The target is a cation transporter from Salinivibrio, possibly a single domain of it: MNLQLSELINCDNIDKIQIRGIDGMLYQAIAFLRHGDTVEQKLIYHGDKPYLSRSLLAVKDDFEWVNAAQYVLVTDTAYDEMIGLGTEKPLSTLEQPLHWK

The starting binder is a nanobody of 124 residues: AVQLQASGGGFVQPGGSLRLSCAASGFTSSIYAMGWFRQAPGKEREFVSYIFLKGGSTYYEDSVKGRFTISRDNSKNTVYLQMNSLRAEDTATYYCAAIVLPRGYSDDDVIYYWGQGTQVTVSS

Predicted starting complex, target first:
């Protein structure tokens, strides 16, 4: 059910790992998994909790062995949070490539 | 003493609604986020929703998106979970959680505090 960070090491279908900065304090991670012509977005977990880290350096270390086609950073806008529906794709904030490899 | 007091659980028919609330007290550090987890018998505890108290960002588990809404009362350290269109699979014990970012700790650590659960039962 929950997509574990530890399971991503064995994935070969990861189009993108999106790191979302939250309030300048925390970082959350979303995997974009390709299934043929479709892409599934899944929140990444550590145990029974969503993955949350306090620094990008820690995120880079935690994702060191994960093979994804790209890594990007986005800072969420308040728009998605104000709606509160949780069904929208990442908002129109620009994705910044992370060149970790 | 640190307390997270959850309430609002009960029995409801499928398609019905319930509103959970969770009040935080006794915290000496600022609470960064509050949220809800749930656990059905024989299953892992799973994330339901967070709200981040500084910026108001909200996040939901996929199966509850569009049906559940988390909100807060900034004046009372209280969060609410409005649960609409309830289904049998929503039957679980719902736990309130608080996330604290302690000062002086490693930048990598967050601390969770857990409340007592409140039972939600959706009759089939």
């Amino acid at each position: 059910m929950n997509l574990q960070l530890s399971e991503l090491i064995n994935c070969d279908n990861i189009d993108k790992i999106q790191i979302r900065g939250i309030d300048g304090m925390l970082y959350q991670a979303i995997a974009f998994l390709r299934h043929g012509d479709t892409v599934e977005q899944k929140l990444i977990y550590h145990g029974d909790k969503p993955y949350l880290s306090r620094s990008l350096l820690a995120v880079k270390d935690d994702f060191e062995w994960v093979n994804a086609a790209q890594y990007v950073l986005v800072t969420d806008t308040a728009y998605d949070e104000m709606i509160g529906l949780g069904t929208e794709k990442p908002l129109s904030t620009l994705e910044q490539p992370l060149h970790w490899k | 003493a640190v307390q997270l007091q959850a309430s609002g659980g009960g029995f409801v028919q499928p398609g019905g609604s319930l509103r959970l609330s969770c009040a935080a007290s006794g915290f000496t550090s600022s609470i960064y986020a509050m949220g809800w987890f749930r656990q059905a018998p024989g299953k892992e505890r799973e994330f339901v929703s967070y709200i981040f108290l500084k910026g108001g960002s909200t996040y939901y588990e996929d199966s509850v998106k569009g049906r559940f809404t988390i909100s807060r009362d900034n004046s009372k350290n209280t969060v609410y979970l409005q649960m609409n269109s309830l289904r049998a699979e929503d039957t679980a014990t719902y736990y309130c959680a608080a996330i604290v970012l302690p000062r002086g700790y490693s930048d990598d650590d967050v601390i969770y505090y857990w409340g007592q659960g409140t039972q939600v039962t959706v009759s089939s």

The site on the target combines strand residues (I22, M25, L26, Q28, L43 and Y45), loop residues (D23, D48, K49, P50, L52, S53 and R54) and helix residues (D76, T77 and D80). Numbering runs sequentially along each chain, without an antibody scheme, and mutations always refer to the nanobody.

All structures here are computed, and each change in binding reflects a model's score for the predicted interface, with nothing measured. Each variant is built on the current lead, the best design up to that point. The first lead is the starting nanobody, which the model cannot place on the target with confidence.

## Variant 1: G55R

G55R, in CDR2, leaves predicted binding about the same. A flexible glycine becomes a long, positive arginine, but the nanobody still has no reliable placement, and the mutation is not kept.

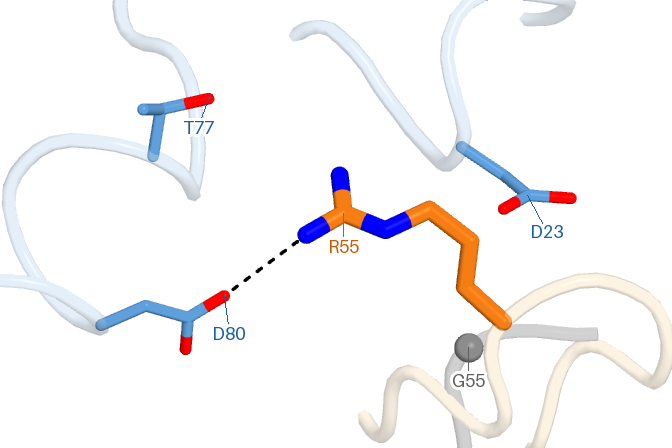
G55R near target D23, T77 and D80, with the old side chain gray, the new one orange and target residues blue. The close-ups each come from a single predicted structure, whose polar contacts are dashed; only those that persist from model to model count as bonds in the text.

## Variant 2: D109E

D109E, in CDR3, scores level with the current lead and is set aside. The side chain keeps its charge and grows by one methylene, while the binding geometry stays uncertain.

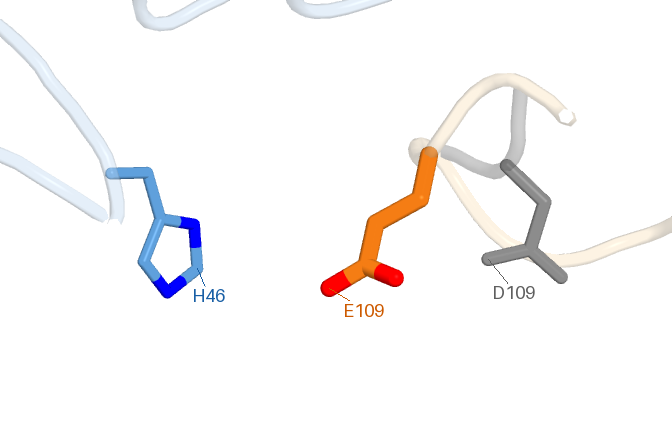
D109E with target H46.

## Variant 3: Y50R

The CDR2 mutation Y50R is predicted to diminish binding. It trades an aromatic ring for a positive charge, but neither design is placed well enough for contacts to explain the drop.

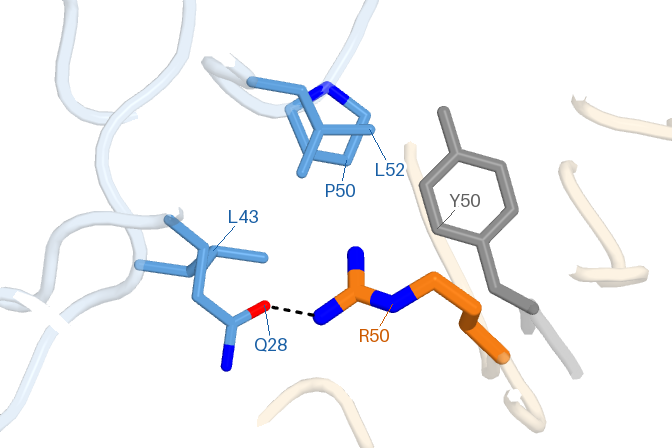
Y50R with target Q28, L43, P50 and L52.

## Variant 4: T58R and Y59H

Together, T58R and Y59H are inferior by the score. These CDR2 neighbors gain a charge and a smaller ring, respectively. Without a dependable pose neither can be blamed, and the starting design remains the current lead.

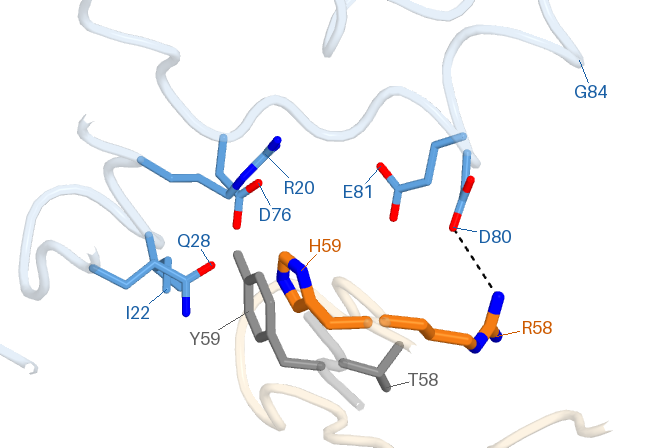
T58R and Y59H with target residues including I22, Q28, D76 and D80.

## Variant 5: G55R, V110I and Y112W

Combining G55R, V110I and Y112W is predicted to boost binding. A defined pose now emerges. In CDR2, R55 rests against target D23. In CDR3, I110 meets target L26, L52, S53 and R54, while W112 lies against target K49, P50 and L52.

The larger nonpolar side chains plausibly cover the target's leucines and proline better. G55R made no difference alone, which points toward the CDR3 pair, although it may help in combination. All three mutations carry forward.

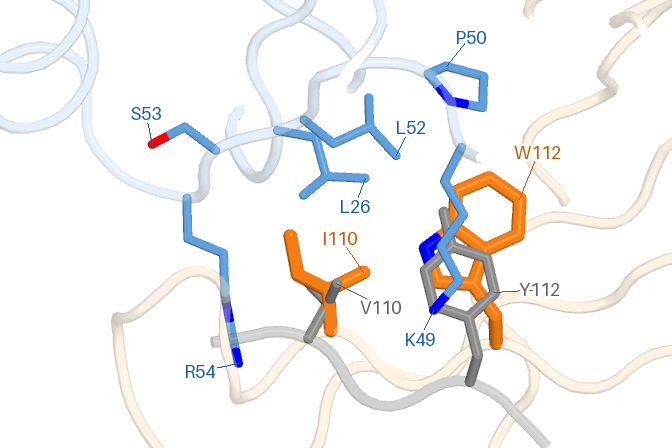
V110I and Y112W with target L26, K49, P50, L52, S53 and R54.

## Variant 6: F52M, L101W and W112Q

F52M, L101W and W112Q are predicted to diminish binding sharply. In the current lead, F52 contacts target I22, L101 sits against target M25, L26 and R54, and W112 covers the target loop around P50. With all three changed, the defined pose disappears. Disrupted nonpolar packing is a likely cause, though the mutations cannot be judged separately.

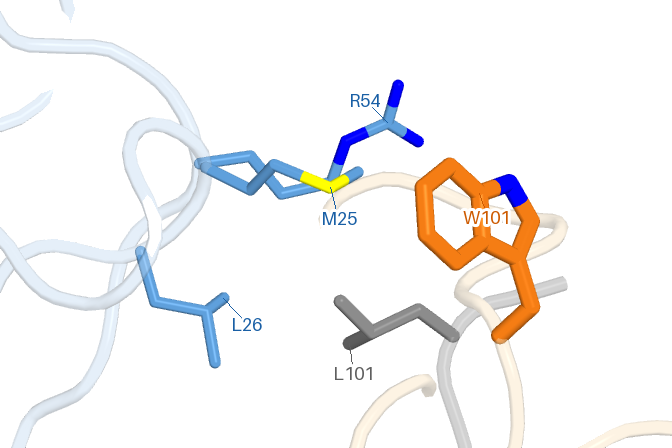
L101W with target M25, L26 and R54.

## Variant 7: K54Y, S57R and I110V

With K54Y, S57R and I110V, the score hardly moves. Y54 makes fuller contact with target D23 than the lysine does. Position 57 gives up a hydrogen bond to target D23, and its arginine instead bonds to the backbone of target D76, leans on target D76 and Y79, and forms a salt bridge with target D80. Meanwhile, the shorter V110 loses target L26 and S53. Gains and losses may cancel, and the current lead stays.

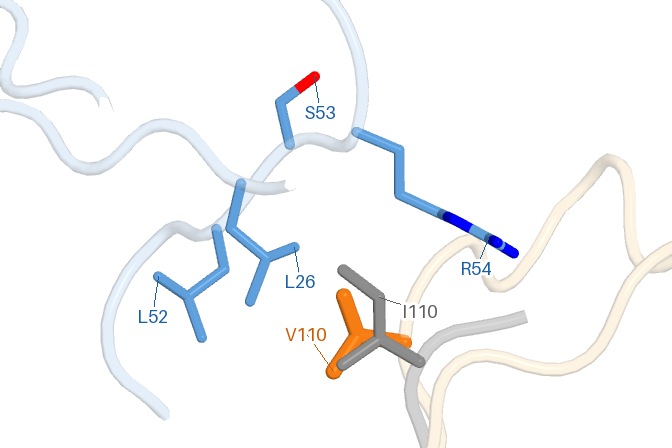
I110V with target L26, L52, S53 and R54.

## Variant 8: D107L and I110P

The pair D107L and I110P is inferior by the score, and the pose becomes uncertain. Leucine removes a negative charge near target D62, but also the side chain that hydrogen-bonds to target S53. Proline replaces the well-packed I110 and constrains the CDR3 backbone. Either cost could outweigh the relief of repulsion.

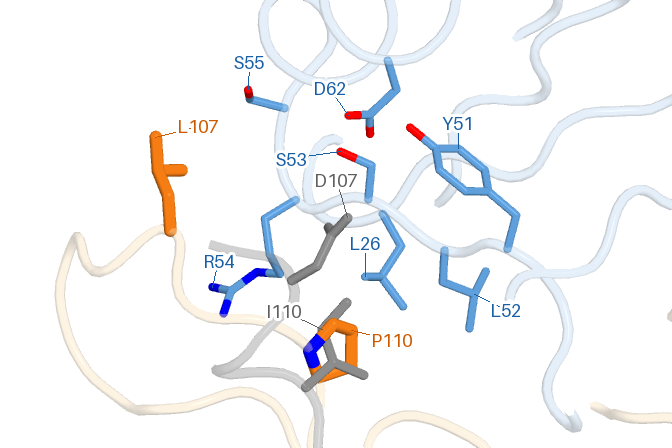
D107L and I110P with target residues including L26, L52, S53 and D62.

## Variant 9: Y59T and D109E

Y59T with D109E is predicted to boost binding greatly. Y59 has no consistent partner, whereas T59 hydrogen-bonds to target Q28 and touches target L43. Threonine's hydroxyl and methyl groups seem well suited to this mixed surface. E109 keeps the backbone hydrogen bond that D109 makes to target R54, so Y59T is the likelier contributor, although it is not tested alone.

The pose also shifts. In the nanobody framework, F47 gains target Y45, F37 moves from target P50 to K49, and E44 and R45 release target N2. Binder R45 also approaches the like-charged target K49, a possible cost. This variant becomes the current lead.

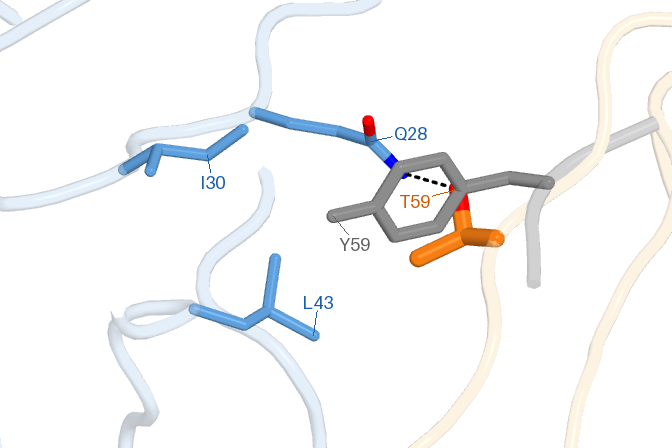
Y59T with target Q28, I30 and L43.

## Variant 10: Y50R and D107I

Y50R plus D107I is far inferior by the score. In the current lead, Y50 hydrogen-bonds to target Q28 and lies against target P50 and L52, while D107 only grazes target R54 and S55. The variant has no reliable pose. Arginine probably suits the tyrosine's partly nonpolar surroundings poorly, consistent with variant 3, but D107I may share the blame.

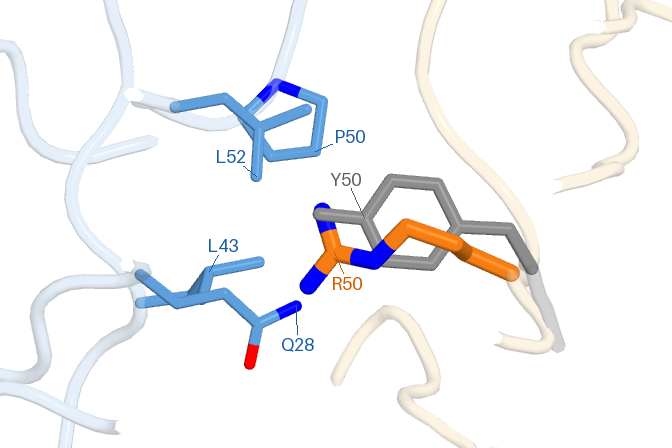
Y50R laid onto the earlier design's pose, with target Q28, L43, P50 and L52.

## Variant 11: Y50F, K54R and R55Y

Predicted binding diminishes with Y50F, K54R and R55Y. F50 lacks the hydroxyl that bonds to target Q28 and keeps no stable contact at all. R54 only brushes target D23 and M25. Y55 settles on target D23, giving up the arginine's contact with target D76 and salt bridge with target D80. The framework slips back toward target P50 and N2, suggesting that the lost polar contacts help hold the current lead's orientation.

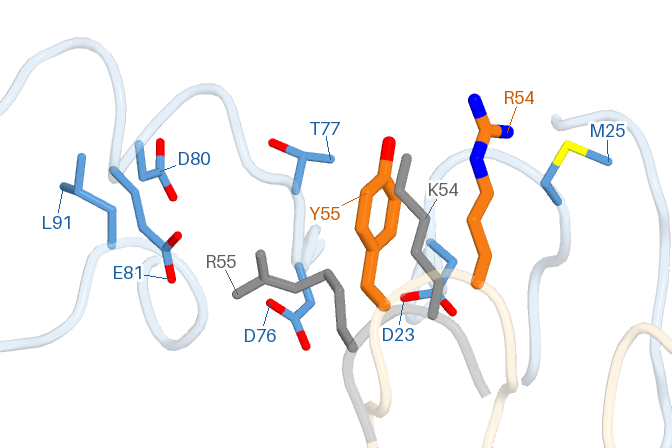
K54R and R55Y with target residues including D23, M25, D76 and D80.

## Variant 12: I110V

On its own, I110V is predicted to diminish binding greatly. Isoleucine reaches target L26, L52 and R54, while valine, one carbon smaller, retains only R54. Lost hydrophobic contact is the natural explanation. The same mutation appears in the neutral variant 7, where its companions or the earlier pose may have masked the cost.

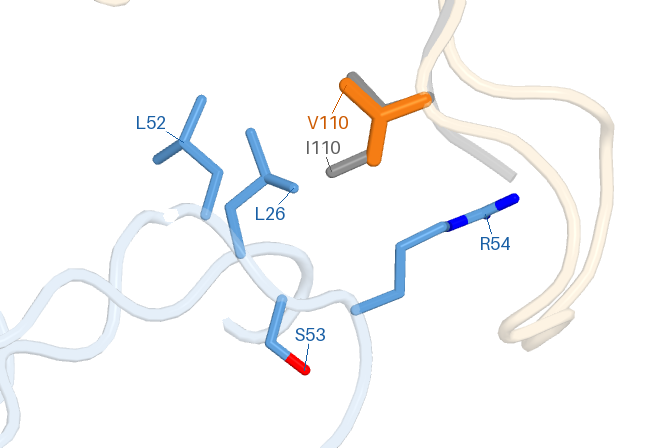
I110V beside target L26, L52, S53 and R54.

## Variant 13: D107Q

D107Q is far inferior by the score. The aspartate makes only glancing contact with target R54 and S55, and glutamine actually adds a backbone hydrogen bond to that arginine. Elsewhere, binder Y50 loses target L52, and binder F37 moves from target K49 to P50. The local contacts do not explain so large a drop, and an indirect effect on CDR3 shape is only a possibility.

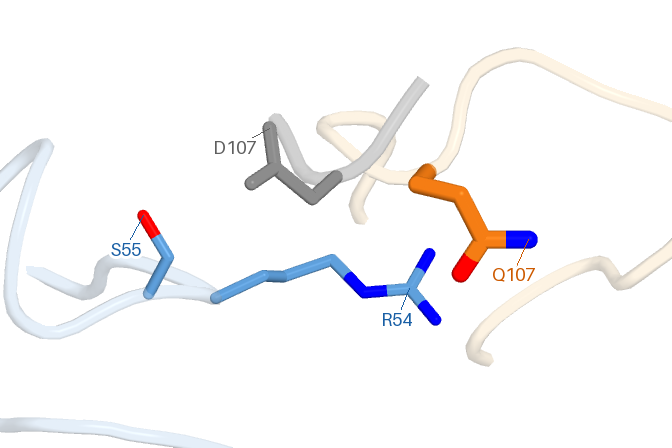
D107Q with target R54 and S55.

## Variant 14: R55G, S57T and T59Y

R55G, S57T and T59Y together are predicted to diminish binding steeply. Glycine cannot keep the salt bridge with target D80, and T57, like the serine before it, scarcely meets the target. Y59 finds target R20, I22 and Q28 and hydrogen-bonds to target D76, but loses the threonine's bond to target Q28 and contact with target L43.

The pose shifts, and binder R45 loses a salt bridge with target D48. The tyrosine's new contacts apparently cannot make up for what is lost.

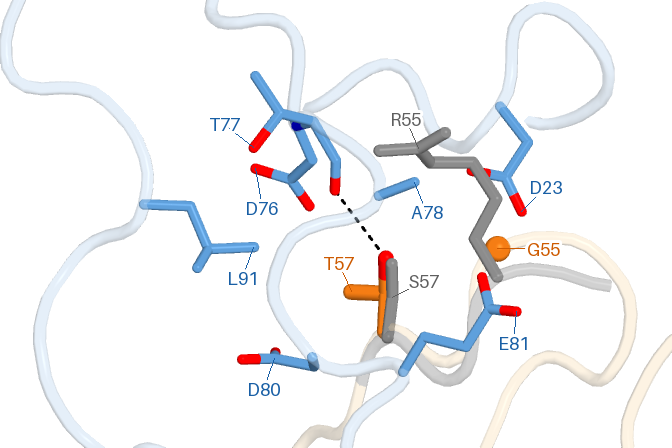
R55G and S57T, with the old binder laid onto the new pose, near target D23, D76, T77 and D80.

## Variant 15: Y32V

Y32V, in CDR1, is far superior by the score. Both side chains contact target M25, so the visible changes lie elsewhere: binder K54 and R55 gain backbone hydrogen bonds to target D23. The smaller valine may let neighboring CDR2 settle closer. Binder I110 loses target L26, which hints that target L52 is the more important of its leucine partners. Y32V joins the current lead.

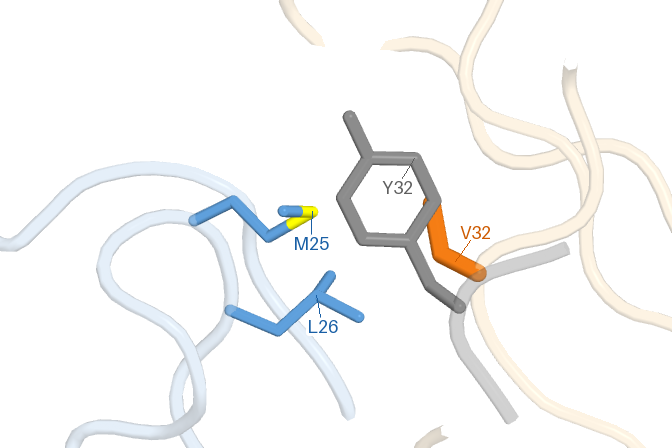
Y32V with target M25 and L26.

## Variant 16: L101E and D107N

L101E with D107N is predicted to diminish binding. L101 fits against target M25, L26 and R54, whereas glutamate holds no lasting contact. A carboxylate probably suits this largely nonpolar patch poorly, despite the nearby arginine. Binder P102 and E109 also lose their backbone hydrogen bonds to target R54, although P102 now rests against it. N107 remains peripheral, but variant 13 warns against assuming that it is harmless.

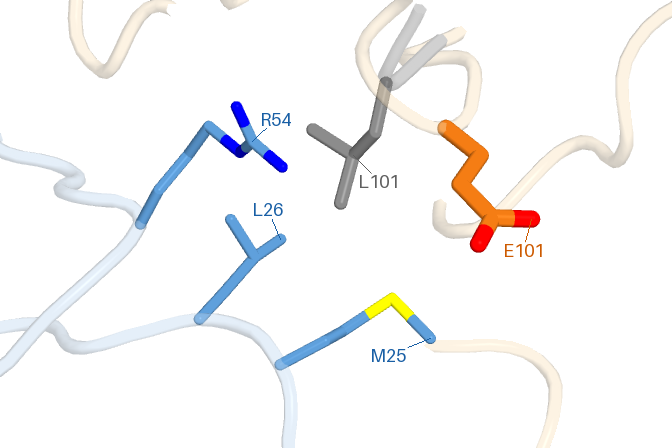
L101E with target M25, L26 and R54.

## Variant 17: E109G

E109G leaves predicted binding essentially unchanged. The hydrogen bond to target R54 comes from the binder's backbone, and glycine preserves it, so the side chain appears dispensable. The current lead retains E109.

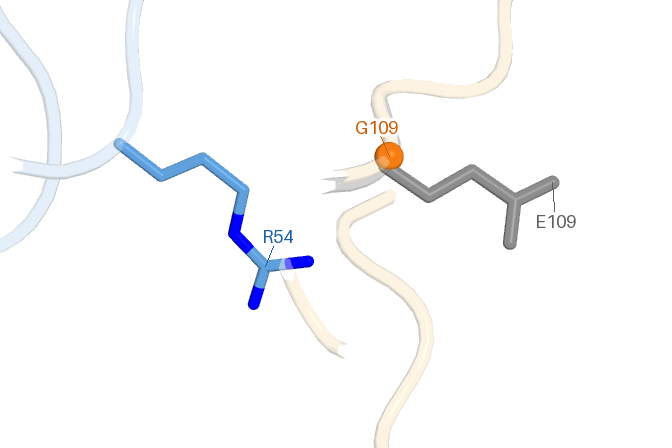
E109G with target R54.

## Variant 18: D108Y

By the score, D108Y is on a par with the current lead. A faint contact with target R54 gives way to tyrosine packing against target A58. This exchange at the edge of the site seems to add little, and it is not carried forward.

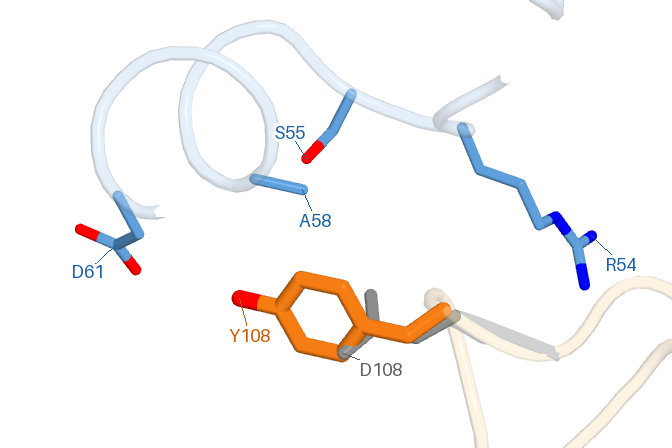
D108Y with target R54, S55, A58 and D61.

## Variant 19: T59N and L101P

T59N and L101P are predicted to diminish binding markedly. N59 preserves the hydrogen bond to target Q28 and the contact with target L43, but P101 keeps only target M25, losing L26 and R54. Binder F52 also loses target L26, and the CDR2 backbone bonds to target D23 disappear.

New contacts, including a salt bridge from binder D62 to target K42, do not compensate. The short, rigid proline is the likelier cause, although it is not isolated.

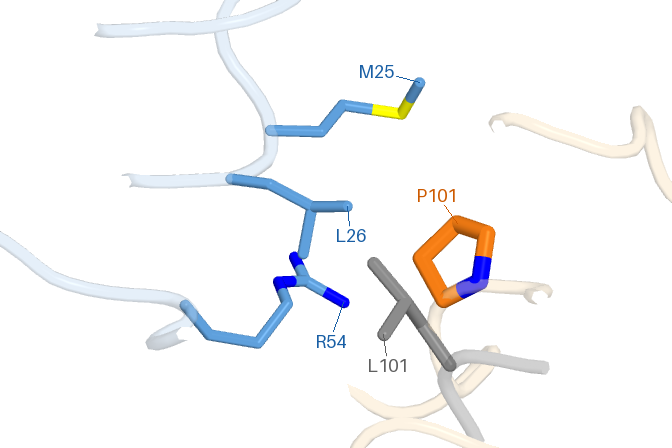
L101P with target M25, L26 and R54.

## What this target wants from a binder

The best design overall is variant 15: AVQLQASGGGFVQPGGSLRLSCAASGFTSSIVAMGWFRQAPGKEREFVSYIFLKRGSTTYEDSVKGRFTISRDNSKNTVYLQMNSLRAEDTATYYCAAIVLPRGYSDDEIIWYWGQGTQVTVSS

It carries Y32V, G55R, Y59T, D109E, V110I and Y112W. It is far superior to the start by the score, and its interface is predicted with confidence.

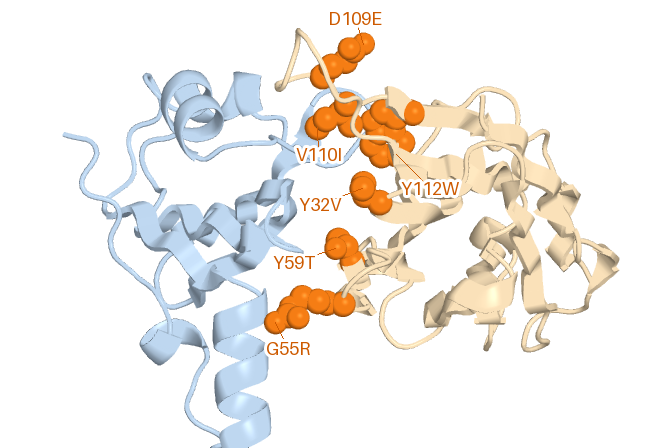
The final complex, with the target pale blue, the binder pale orange and side chains that differ from the start as orange spheres.

The predictions favor closely fitted nonpolar side chains over the target's I22, M25, L26 and L52. On the binder, that means a compact valine at 32, phenylalanine at 52, leucine at 101 and isoleucine at 110. Beside them, aromatic F37, W112 and W114 surround target K49, and F47 covers target L43, Y45 and P50.

Polar contacts appear to set the orientation. The favored design offers hydrogen bonds from Y50 and T59 to target Q28, a positive R55 to target D76 and D80, and R45 to target D48. Its backbone bonds to target D23 through positions 54 and 55, and to target R54 through 102 and 109. Positions 108 and 109 tolerate the substitutions tried.

The predictions argue most directly against shortening I110, placing arginine at 50 or changing D107 to glutamine. Every variant that replaces D107 scores lower, despite its sparse contacts. Combined mutations also suggest avoiding charge, proline or extra bulk at 101, proline at 110, a return to tyrosine at 59, and loss of the positive charge at 55.